The target is a type II toxin-antitoxin system RelE/ParE family toxin from the Terrabacteria group.

Target sequence: MDKTYNLDILPPAQAELEEIARVHMALSGVQSARRITDKIYDAMEQLMCFPLSGPPIRDDLLSAAGYRYILASKYLIIYRLLGDTIVIYHIAHGATDYPKLLKTSFFE

Starting nanobody, numbered sequentially along its chain: EVQLVESGGGLVQPGGSLRLSCAASGFIIVFPGMGWFRQAPGQEREFVALINLRKDTIDYEDSAKGRFTISRDNAKNTVYLQMNSLKPEDTGVYFCAAFFTGSVRRGYAAYWGQGTQVTVSS

Predicted structure:
Amino acid sequence: MDKTYNLDILPPAQAELEEIARVHMALSGVQSARRITDKIYDAMEQLMCFPLSGPPIRDDLLSAAGYRYILASKYLIIYRLLGDTIVIYHIAHGATDYPKLLKTSFFE
Amino acid sequence: EVQLVESGGGLVQPGGSLRLSCAASGFIIVFPGMGWFRQAPGQEREFVALINLRKDTIDYEDSAKGRFTISRDNAKNTVYLQMNSLKPEDTGVYFCAAFFTGSVRRGYAAYWGQGTQVTVSS
Repeated sequence: MDKTYNLDILPPAQAELEEIARVHMALSGVQSARRITDKIYDAMEQLMCFPLSGPPIRDDLLSAAGYRYILASKYLIIYRLLGDTIVIYHIAHGATDYPKLLKTSFFE
Repeated sequence: EVQLVESGGGLVQPGGSLRLSCAASGFIIVFPGMGWFRQAPGQEREFVALINLRKDTIDYEDSAKGRFTISRDNAKNTVYLQMNSLKPEDTGVYFCAAFFTGSVRRGYAAYWGQGTQVTVSS
């Protein structure tokens, strides 16, 4: 029963990861950018073994659709388990209105 | 923005060796996967080798195993492909690629280099 899931980082989340690393580089240098990037990747890789470890998102519609989140530092990693794949939709600062972000950027 | 620049290609006789380099600039830090693909005329790009820069794991296509070695120099942000025992079927344009994952499973690279020509011929 030691299933490992696939990981699919969607383009919005890819762009967000690049921006997070860029901000950390500009403010605190390469070591800070590497540390935050590693924390985010470590969290996503843990989902590949424990796909339901993130709590349901706090929005009734999105929770019913299977959206969950996990934390890496101040960032929320918003995802769903679809079949054998962990799909990463967004990597957002914890103060972001992520229900609105999901409904806006995901639909067109 | 990431830029990848390949070098080290050339003309070599069968059995010879070449060492390819891929110099990366920009925010390469977010890409755990870097690797090499090759393309012969009239064919699709095919996988050659990949290194996962976070885990230091390496994957090769079957015909490259034992002949090619992928490696990296973190101080120079450079990935290398040492190619030994070269054969005519290794001829093609060799491209460096960077990936958001440490694998080529999805088949998409975030960035590609311009390519370097390798020709193995008498």

However plausible they seem, the structures and binding effects described here are all predictions, not measurements.

What happens with the replacement p.Ile29Gly, which removes a binder CDR1 side chain resting against target Ala33 and Arg34? It is predicted to strengthen binding, and this design becomes the current lead, on which the next step builds. Gly29 only grazes target Thr37 and Tyr41, but binder Phe27 leaves target Arg22 and settles against target Val30, Ala33 and Arg34. Glycine probably gives the ring room to reach this helical patch, outweighing a lost hydrogen bond between the binder's Phe100 backbone and target Tyr41.

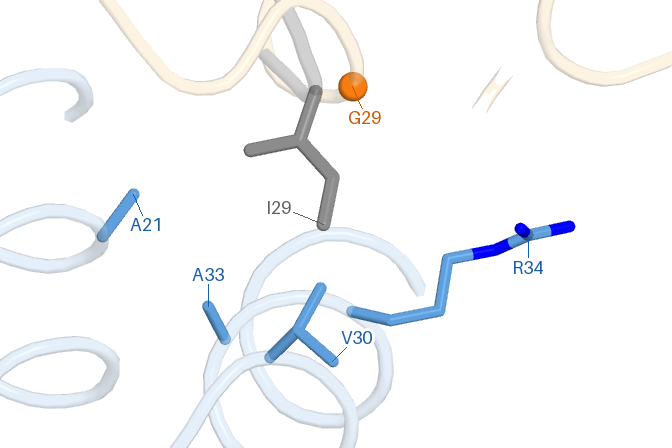
The replacement p.Ile29Gly, with the old side chain gray, the new residue orange, and target Ala21, Val30, Ala33 and Arg34 blue. Here and below, any dashes link polar atoms that lie close in one sampled model; the description keeps to bonds found in a majority of the models.

How does the binder respond to p.Pro32Val with p.Phe100Tyr, where the CDR1 proline touches target Tyr41 and the CDR3 phenylalanine lies against target Gln14, Leu17 and Glu18? The pair is computed to be favorable and is carried forward. Val32 keeps the Tyr41 contact, while Tyr100 hydrogen-bonds to target Glu18 and the Gln14 backbone. Binder Val2, Phe27 and Val30 gain contacts with target Glu18, Ala21 and Leu17, respectively. The added hydroxyl plausibly suits this polar patch, though neither replacement is tested alone.

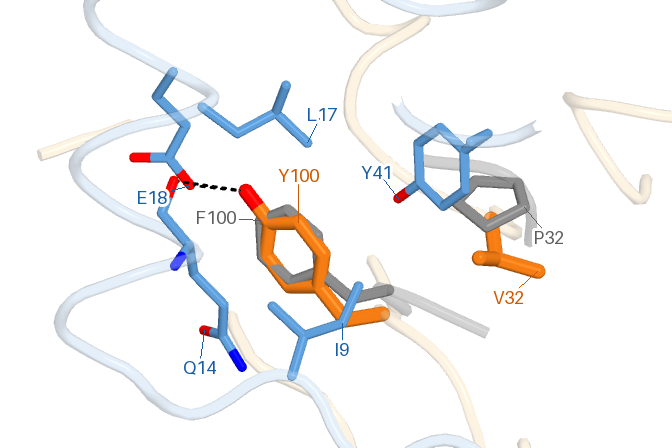
The replacements p.Phe100Tyr and p.Pro32Val with target Ile9, Gln14, Leu17, Glu18 and Tyr41.

What follows from combining p.Phe27Arg, p.Gly102Arg and p.Tyr111Asn? Binder Phe27 covers target Ala21, Met25, Val30, Ala33, Arg34 and Thr37, while in CDR3, Gly102 brushes target Leu7 and Tyr111 hydrogen-bonds to target Glu18. This step is predicted to weaken binding greatly, and the nanobody can no longer be placed reliably. Putting a charge on the largely nonpolar patch under Phe27 is one likely cost, but the three effects cannot be separated.

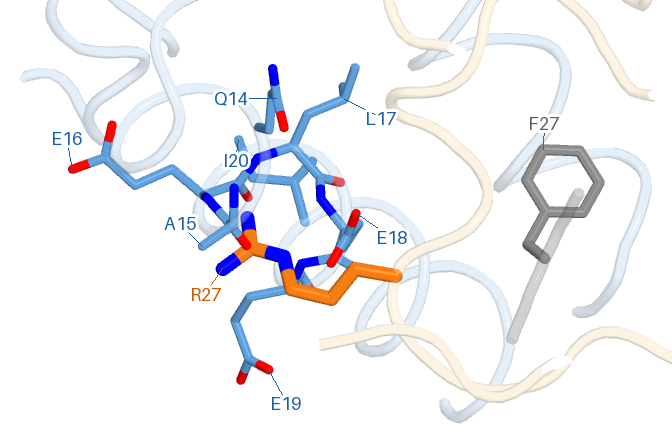
The replacement p.Phe27Arg, overlaid on the earlier pose, with target residues Gln14 through Ile20.

And p.Arg54Lys with p.Tyr100Gln? In CDR2, binder Arg54 forms salt bridges with target Asp38, Asp42 and Glu45 and leans on Tyr41, while binder Tyr100 engages target Gln14 and Glu18. The combination is computed to be highly unfavorable, with no dependable bound arrangement. Charge and hydrogen-bonding ability remain, so the shapes of the original side chains may matter.

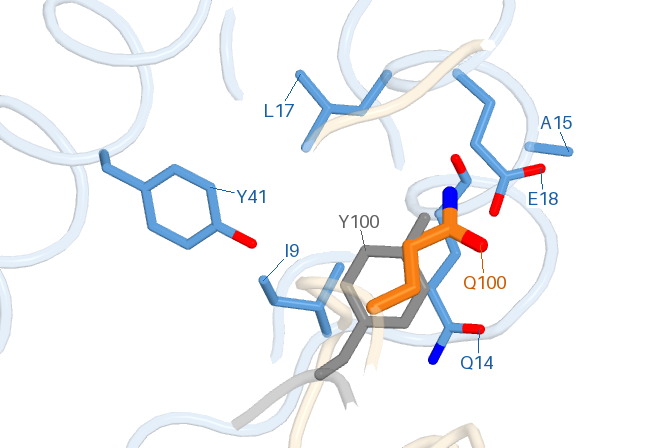
The replacement p.Tyr100Gln, overlaid on the earlier pose, near target Gln14, Leu17, Glu18 and Tyr41.

What does p.Tyr100Pro do in place of the ring that contacts target Gln14 and Glu18? A large weakening of binding is predicted, and the binder's position becomes uncertain. Proline lacks both the aromatic surface and the hydroxyl, and its restricted backbone may also distort CDR3.

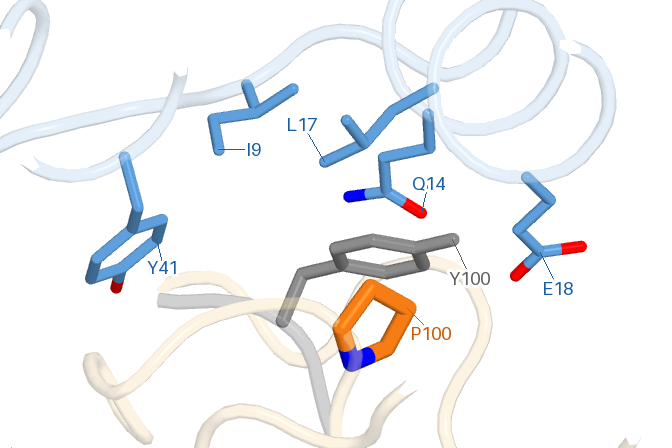
The replacement p.Tyr100Pro with target Ile9, Gln14, Leu17, Glu18 and Tyr41.

Binder Val30 sits against target Leu17 and Glu18 and hydrogen-bonds through its backbone to target Tyr41, so what comes of p.Val30Ile? It is computed to be strongly unfavorable. Ile30 keeps those contacts and reaches target Thr37, and the binder's Tyr100 backbone gains a bond to Tyr41. However, binder Val2 and Thr101 lose touch with target Glu18 and Leu7, respectively. Extra bulk in a snug site may shift the rest of the binder.

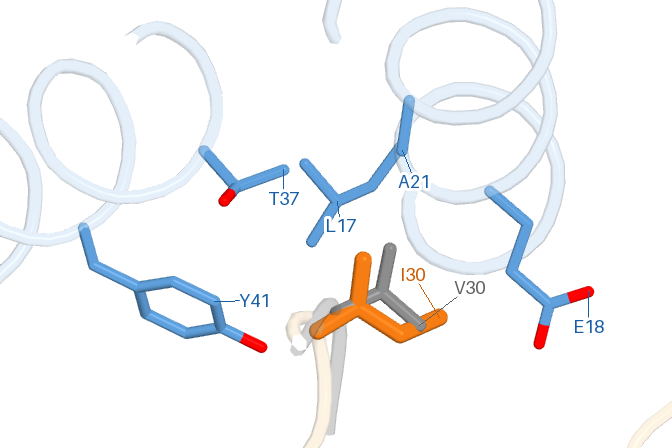
The replacement p.Val30Ile among target Leu17, Glu18, Ala21, Thr37 and Tyr41.

How do p.Phe31Pro, p.Tyr100Phe and p.Thr101Ser fare together? Binder Phe31 skims target Glu18 and Tyr41, Tyr100 bonds to target Gln14 and Glu18, and Thr101 touches target Leu7. They are predicted to weaken binding sharply, leaving no trustworthy model of the complex. Earlier designs accommodate phenylalanine at position 100, so a CDR1 loop distorted by proline is a reasonable suspect, though an unproven one.

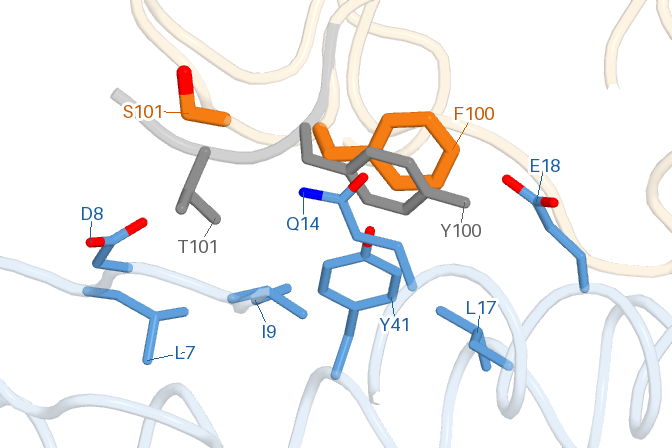
The replacements p.Tyr100Phe and p.Thr101Ser, overlaid on the earlier pose, near target Leu7, Asp8, Gln14 and Glu18.

What is the effect of p.Tyr111Ser, given that this binder tyrosine both rests on target Glu18 and hydrogen-bonds to it? The step is computed to be very unfavorable. Ser111 makes no lasting contact, although the backbones of binder Val2 and Tyr100 gain bonds to target Glu18 and Tyr41, respectively. Serine has a hydroxyl too, but is probably too short to deliver it.

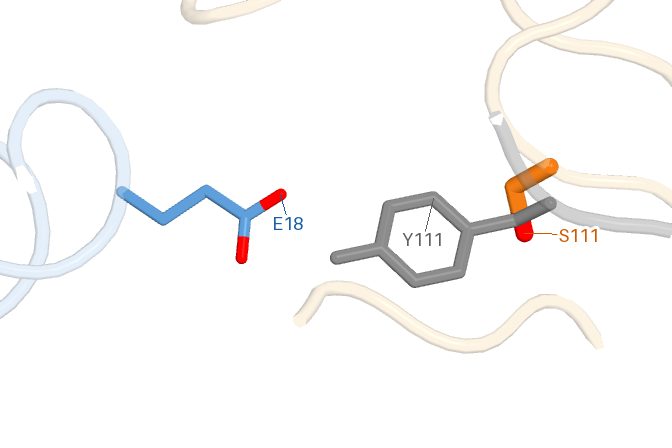
The replacement p.Tyr111Ser beside target Glu18.

What if p.Tyr111Leu puts a nonpolar side chain at that same contact with target Glu18? This is predicted to weaken binding, so Tyr111 stays. Leu111 does not hold on to the target, and binder Val2 loses Glu18, although the Tyr100 backbone again bonds to target Tyr41. Nonpolar bulk apparently cannot stand in for a ring tipped with a hydrogen-bond donor.

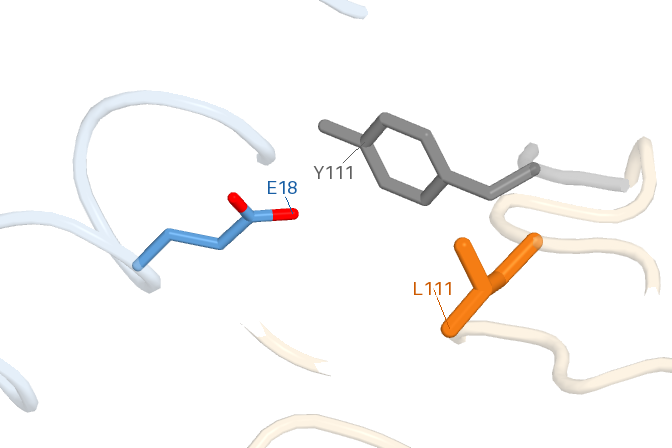
The replacement p.Tyr111Leu beside target Glu18.

Where do p.Ile58Thr, p.Gly102Thr and p.Ser103Arg take the design? Binder Ile58 in CDR2 and Ser103 in CDR3 have no consistent target partner, and Gly102 only brushes target Leu7. The trio is predicted to strengthen binding, and all three enter the current lead. None of the new residues makes a persistent contact at this stage, and binder Thr101 loses its packing against Leu7, so the contacts do not explain the gain.

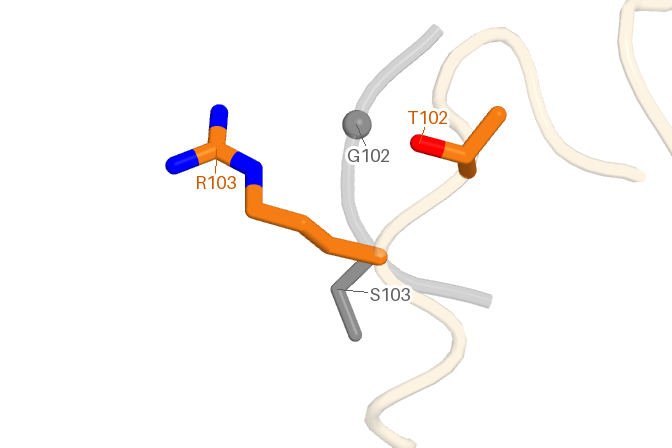
The replacements p.Gly102Thr and p.Ser103Arg, with no target residue near enough to be drawn.

How does this design respond to p.Tyr100Ala, at a tyrosine that still lies against target Gln14 and hydrogen-bonds to Glu18? The replacement is computed to be strongly unfavorable, and no clear binding geometry emerges. A methyl group presumably leaves bare the stretch of target helix that the ring covers.

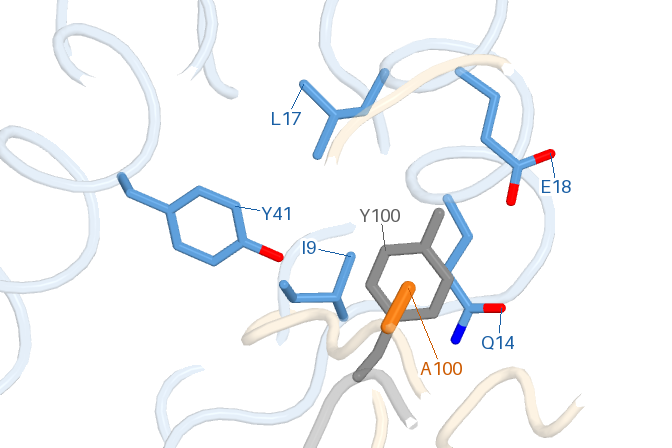
The replacement p.Tyr100Ala, overlaid on the earlier pose, near target Ile9, Gln14, Leu17 and Glu18.

What about p.Arg54Leu, where the binder's arginine now pairs with target Asp38 and lies against Tyr41? Binding is predicted to weaken greatly, and the nanobody's placement is unresolved. Leucine could in principle touch an aromatic ring, but it offers no charge to the acidic residues around it, which may be part of the cost.

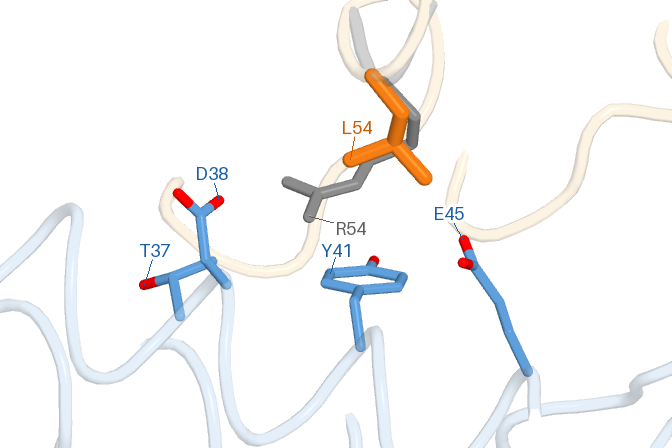
The replacement p.Arg54Leu, overlaid on the earlier pose, with target Thr37, Asp38, Tyr41 and Glu45.

What results from p.Val30Ile plus p.Tyr111Trp, changing the binder valine on target Leu17 and Glu18 and the tyrosine bonded to Glu18? The pair is computed to be highly unfavorable, with no reliable contacts to inspect. Isoleucine already carries a large predicted penalty alone, so this step says little about tryptophan.

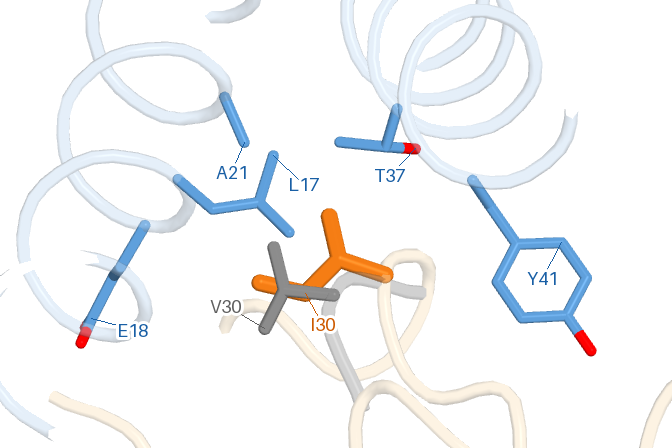
The replacement p.Val30Ile with target Leu17, Glu18, Ala21, Thr37 and Tyr41.

Binder Val30, Tyr100 and Tyr111 all meet target Glu18, so what happens under p.Val30Ile, p.Tyr100Gln and p.Tyr111Arg? Together they are predicted to weaken binding severely. Arg111 forms a salt bridge with Glu18, and binder Thr101 and Arg103 gain hydrogen bonds to target Leu7 and Thr85, respectively. Yet Ile30 loses target Leu17, and neither Gln100 nor binder Val2 touches Glu18. The new polar links seem not to repay the lost fit along this helix.

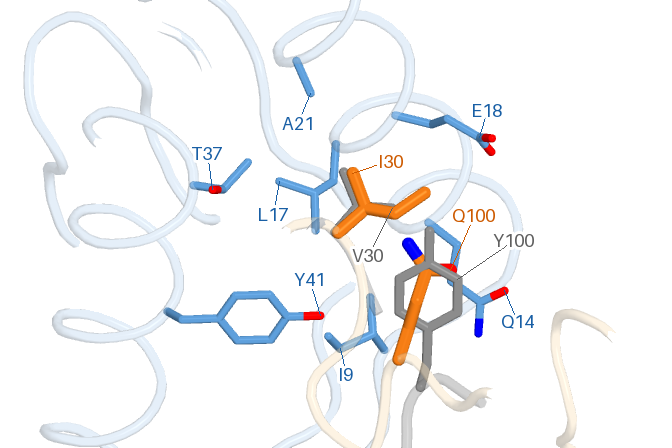
The replacements p.Val30Ile and p.Tyr100Gln near target Gln14, Leu17, Glu18, Thr37 and Tyr41.

How does the set p.Phe31Trp, p.Arg54Lys and p.Tyr111Arg compare with the current lead? There, binder Phe31 lightly touches target Glu18 and Tyr41, Arg54 holds target Asp38 and Tyr41, and Tyr111 bonds to Glu18. The set is computed to be unfavorable. Trp31 and Lys54 keep their predecessors' contacts, Arg111 pairs with Glu18, and binder Gly29 and Lys55 gain links to target Thr37 and Glu45, respectively. Binder Val2 loses Glu18, but otherwise the contacts offer little explanation.

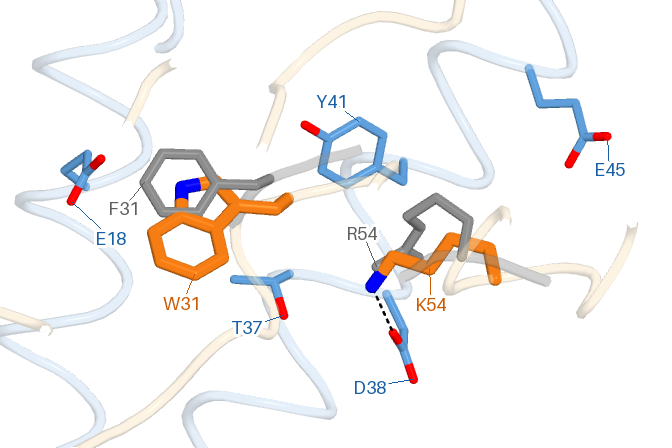
The replacements p.Arg54Lys and p.Phe31Trp with target Glu18, Thr37, Asp38, Tyr41 and Glu45.

What does p.Arg54Lys do by itself at the contact with target Asp38 and Tyr41? It is predicted to weaken binding greatly, leaving the bound orientation in doubt. Positive charge alone appears insufficient, perhaps because arginine's flat guanidinium group better combines hydrogen bonding with ring contact. Lysine does keep both partners in the previous step, so its effect seems to depend on the surrounding sequence.

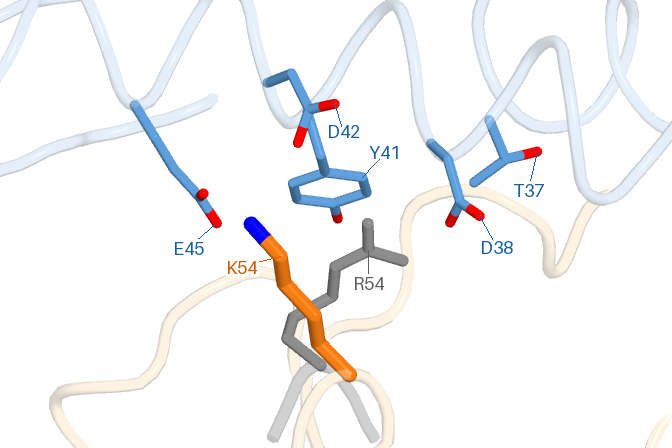
The replacement p.Arg54Lys, overlaid on the earlier pose, near target Asp38, Tyr41, Asp42 and Glu45.

And p.Lys55Arg, at the neighboring binder lysine, which has no regular target partner in the current lead? This replacement is computed to be favorable and is kept. Arg55 forms a salt bridge with target Glu45. Elsewhere, the binder's Val32 backbone bonds to target Tyr41, Tyr100 pairs backbone to backbone with target Ile9, and Thr101 bonds to the backbone of target Leu7. Arginine's reach may secure CDR2 on the acidic helix and help CDR3 settle along the target's strand.

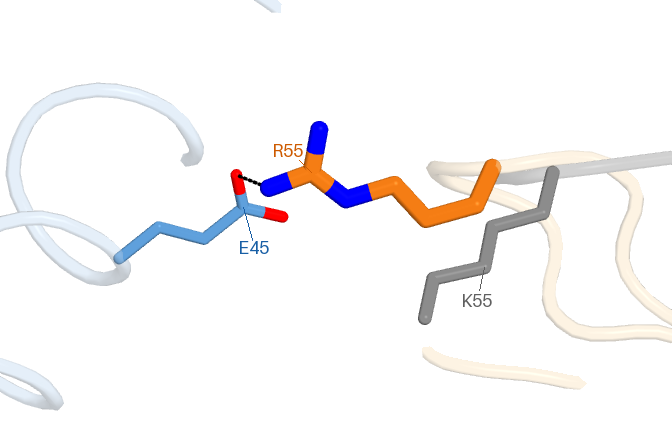
The replacement p.Lys55Arg beside target Glu45.

With Arg55 in place, what comes of p.Arg54Trp at the binder arginine touching target Asp38 and Tyr41? A large weakening of binding is predicted, with no convincing placement on the target. Tryptophan is flat but bulky and uncharged, which suggests that this site needs arginine's charge and shape together.

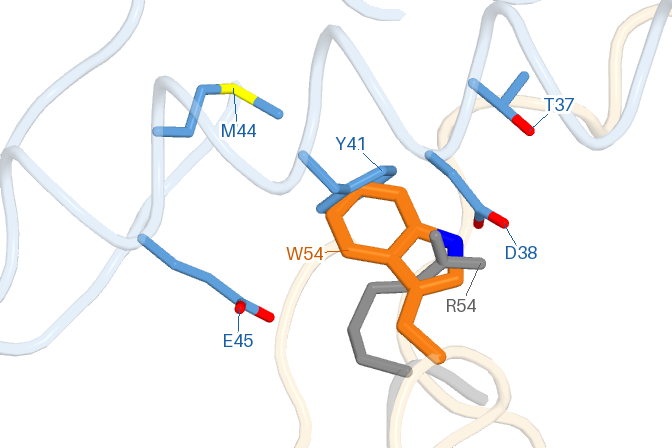
The replacement p.Arg54Trp, overlaid on the earlier pose, near target Asp38, Tyr41, Met44 and Glu45.

What does p.Thr101Ser do, where the binder threonine hydrogen-bonds to the target's Leu7 backbone and both touches and bonds to Asp8? It is computed to be roughly neutral, and the current lead retains threonine. Ser101 preserves all these contacts, while binder Arg72 comes near the like-charged target Arg34. The shared hydroxyl probably matters more here than threonine's methyl group.

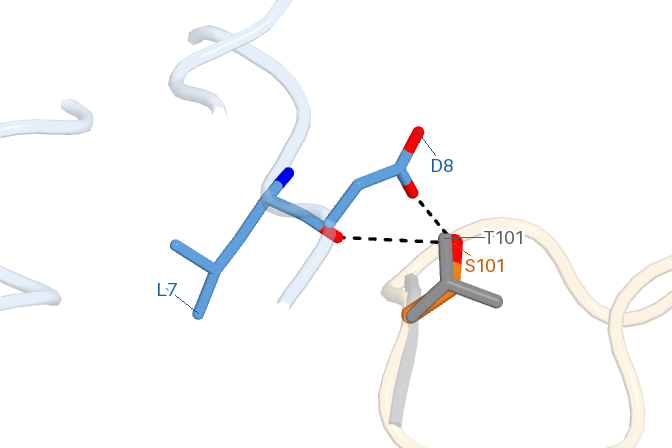
The replacement p.Thr101Ser with target Leu7 and Asp8.

The best design overall carries p.Ile29Gly, p.Pro32Val, p.Lys55Arg, p.Ile58Thr, p.Phe100Tyr, p.Gly102Thr and p.Ser103Arg. It is predicted to bind far more strongly than the starting nanobody, and its interface is modelled with confidence.

Final sequence: EVQLVESGGGLVQPGGSLRLSCAASGFIGVFVGMGWFRQAPGQEREFVALINLRRDTTDYEDSAKGRFTISRDNAKNTVYLQMNSLKPEDTGVYFCAAFYTTRVRRGYAAYWGQGTQVTVSS

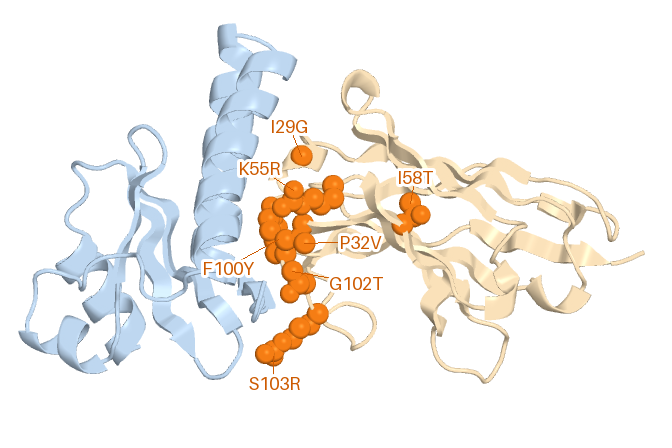
The whole final complex, with the target pale blue, the binder pale orange, and side chains that differ from the start as orange spheres.

What, then, does this target want from a binder? In CDR1, the predictions favor an aromatic Phe27 on the patch around target Met25, Val30 and Ala33, with a small Gly29 nearby. They also favor a compact valine at binder position 30 against target Leu17 and Glu18, while binder Val32 meets target Tyr41. In CDR2, they favor arginines at positions 54 and 55, paired with target Asp38 and Glu45, respectively.

In CDR3, they favor tyrosines at 100 and 111, each bringing a ring and a hydroxyl to target Glu18, and either threonine or serine at 101 for target Leu7 and Asp8. In the final model, binder Thr102 hydrogen-bonds to target Asn6 and Leu7, and binder Arg103 rests on Asn6, though their separate contributions are untested.

The predictions argue against isoleucine at binder position 30, lysine or uncharged bulk at 54, and nonaromatic residues at 100 or 111. Arginine at 27 and proline at 31 are also suspect, though seen only in combinations. Overall, they favor preserving the fit around target Glu18 and Tyr41 over adding polar contacts at its expense.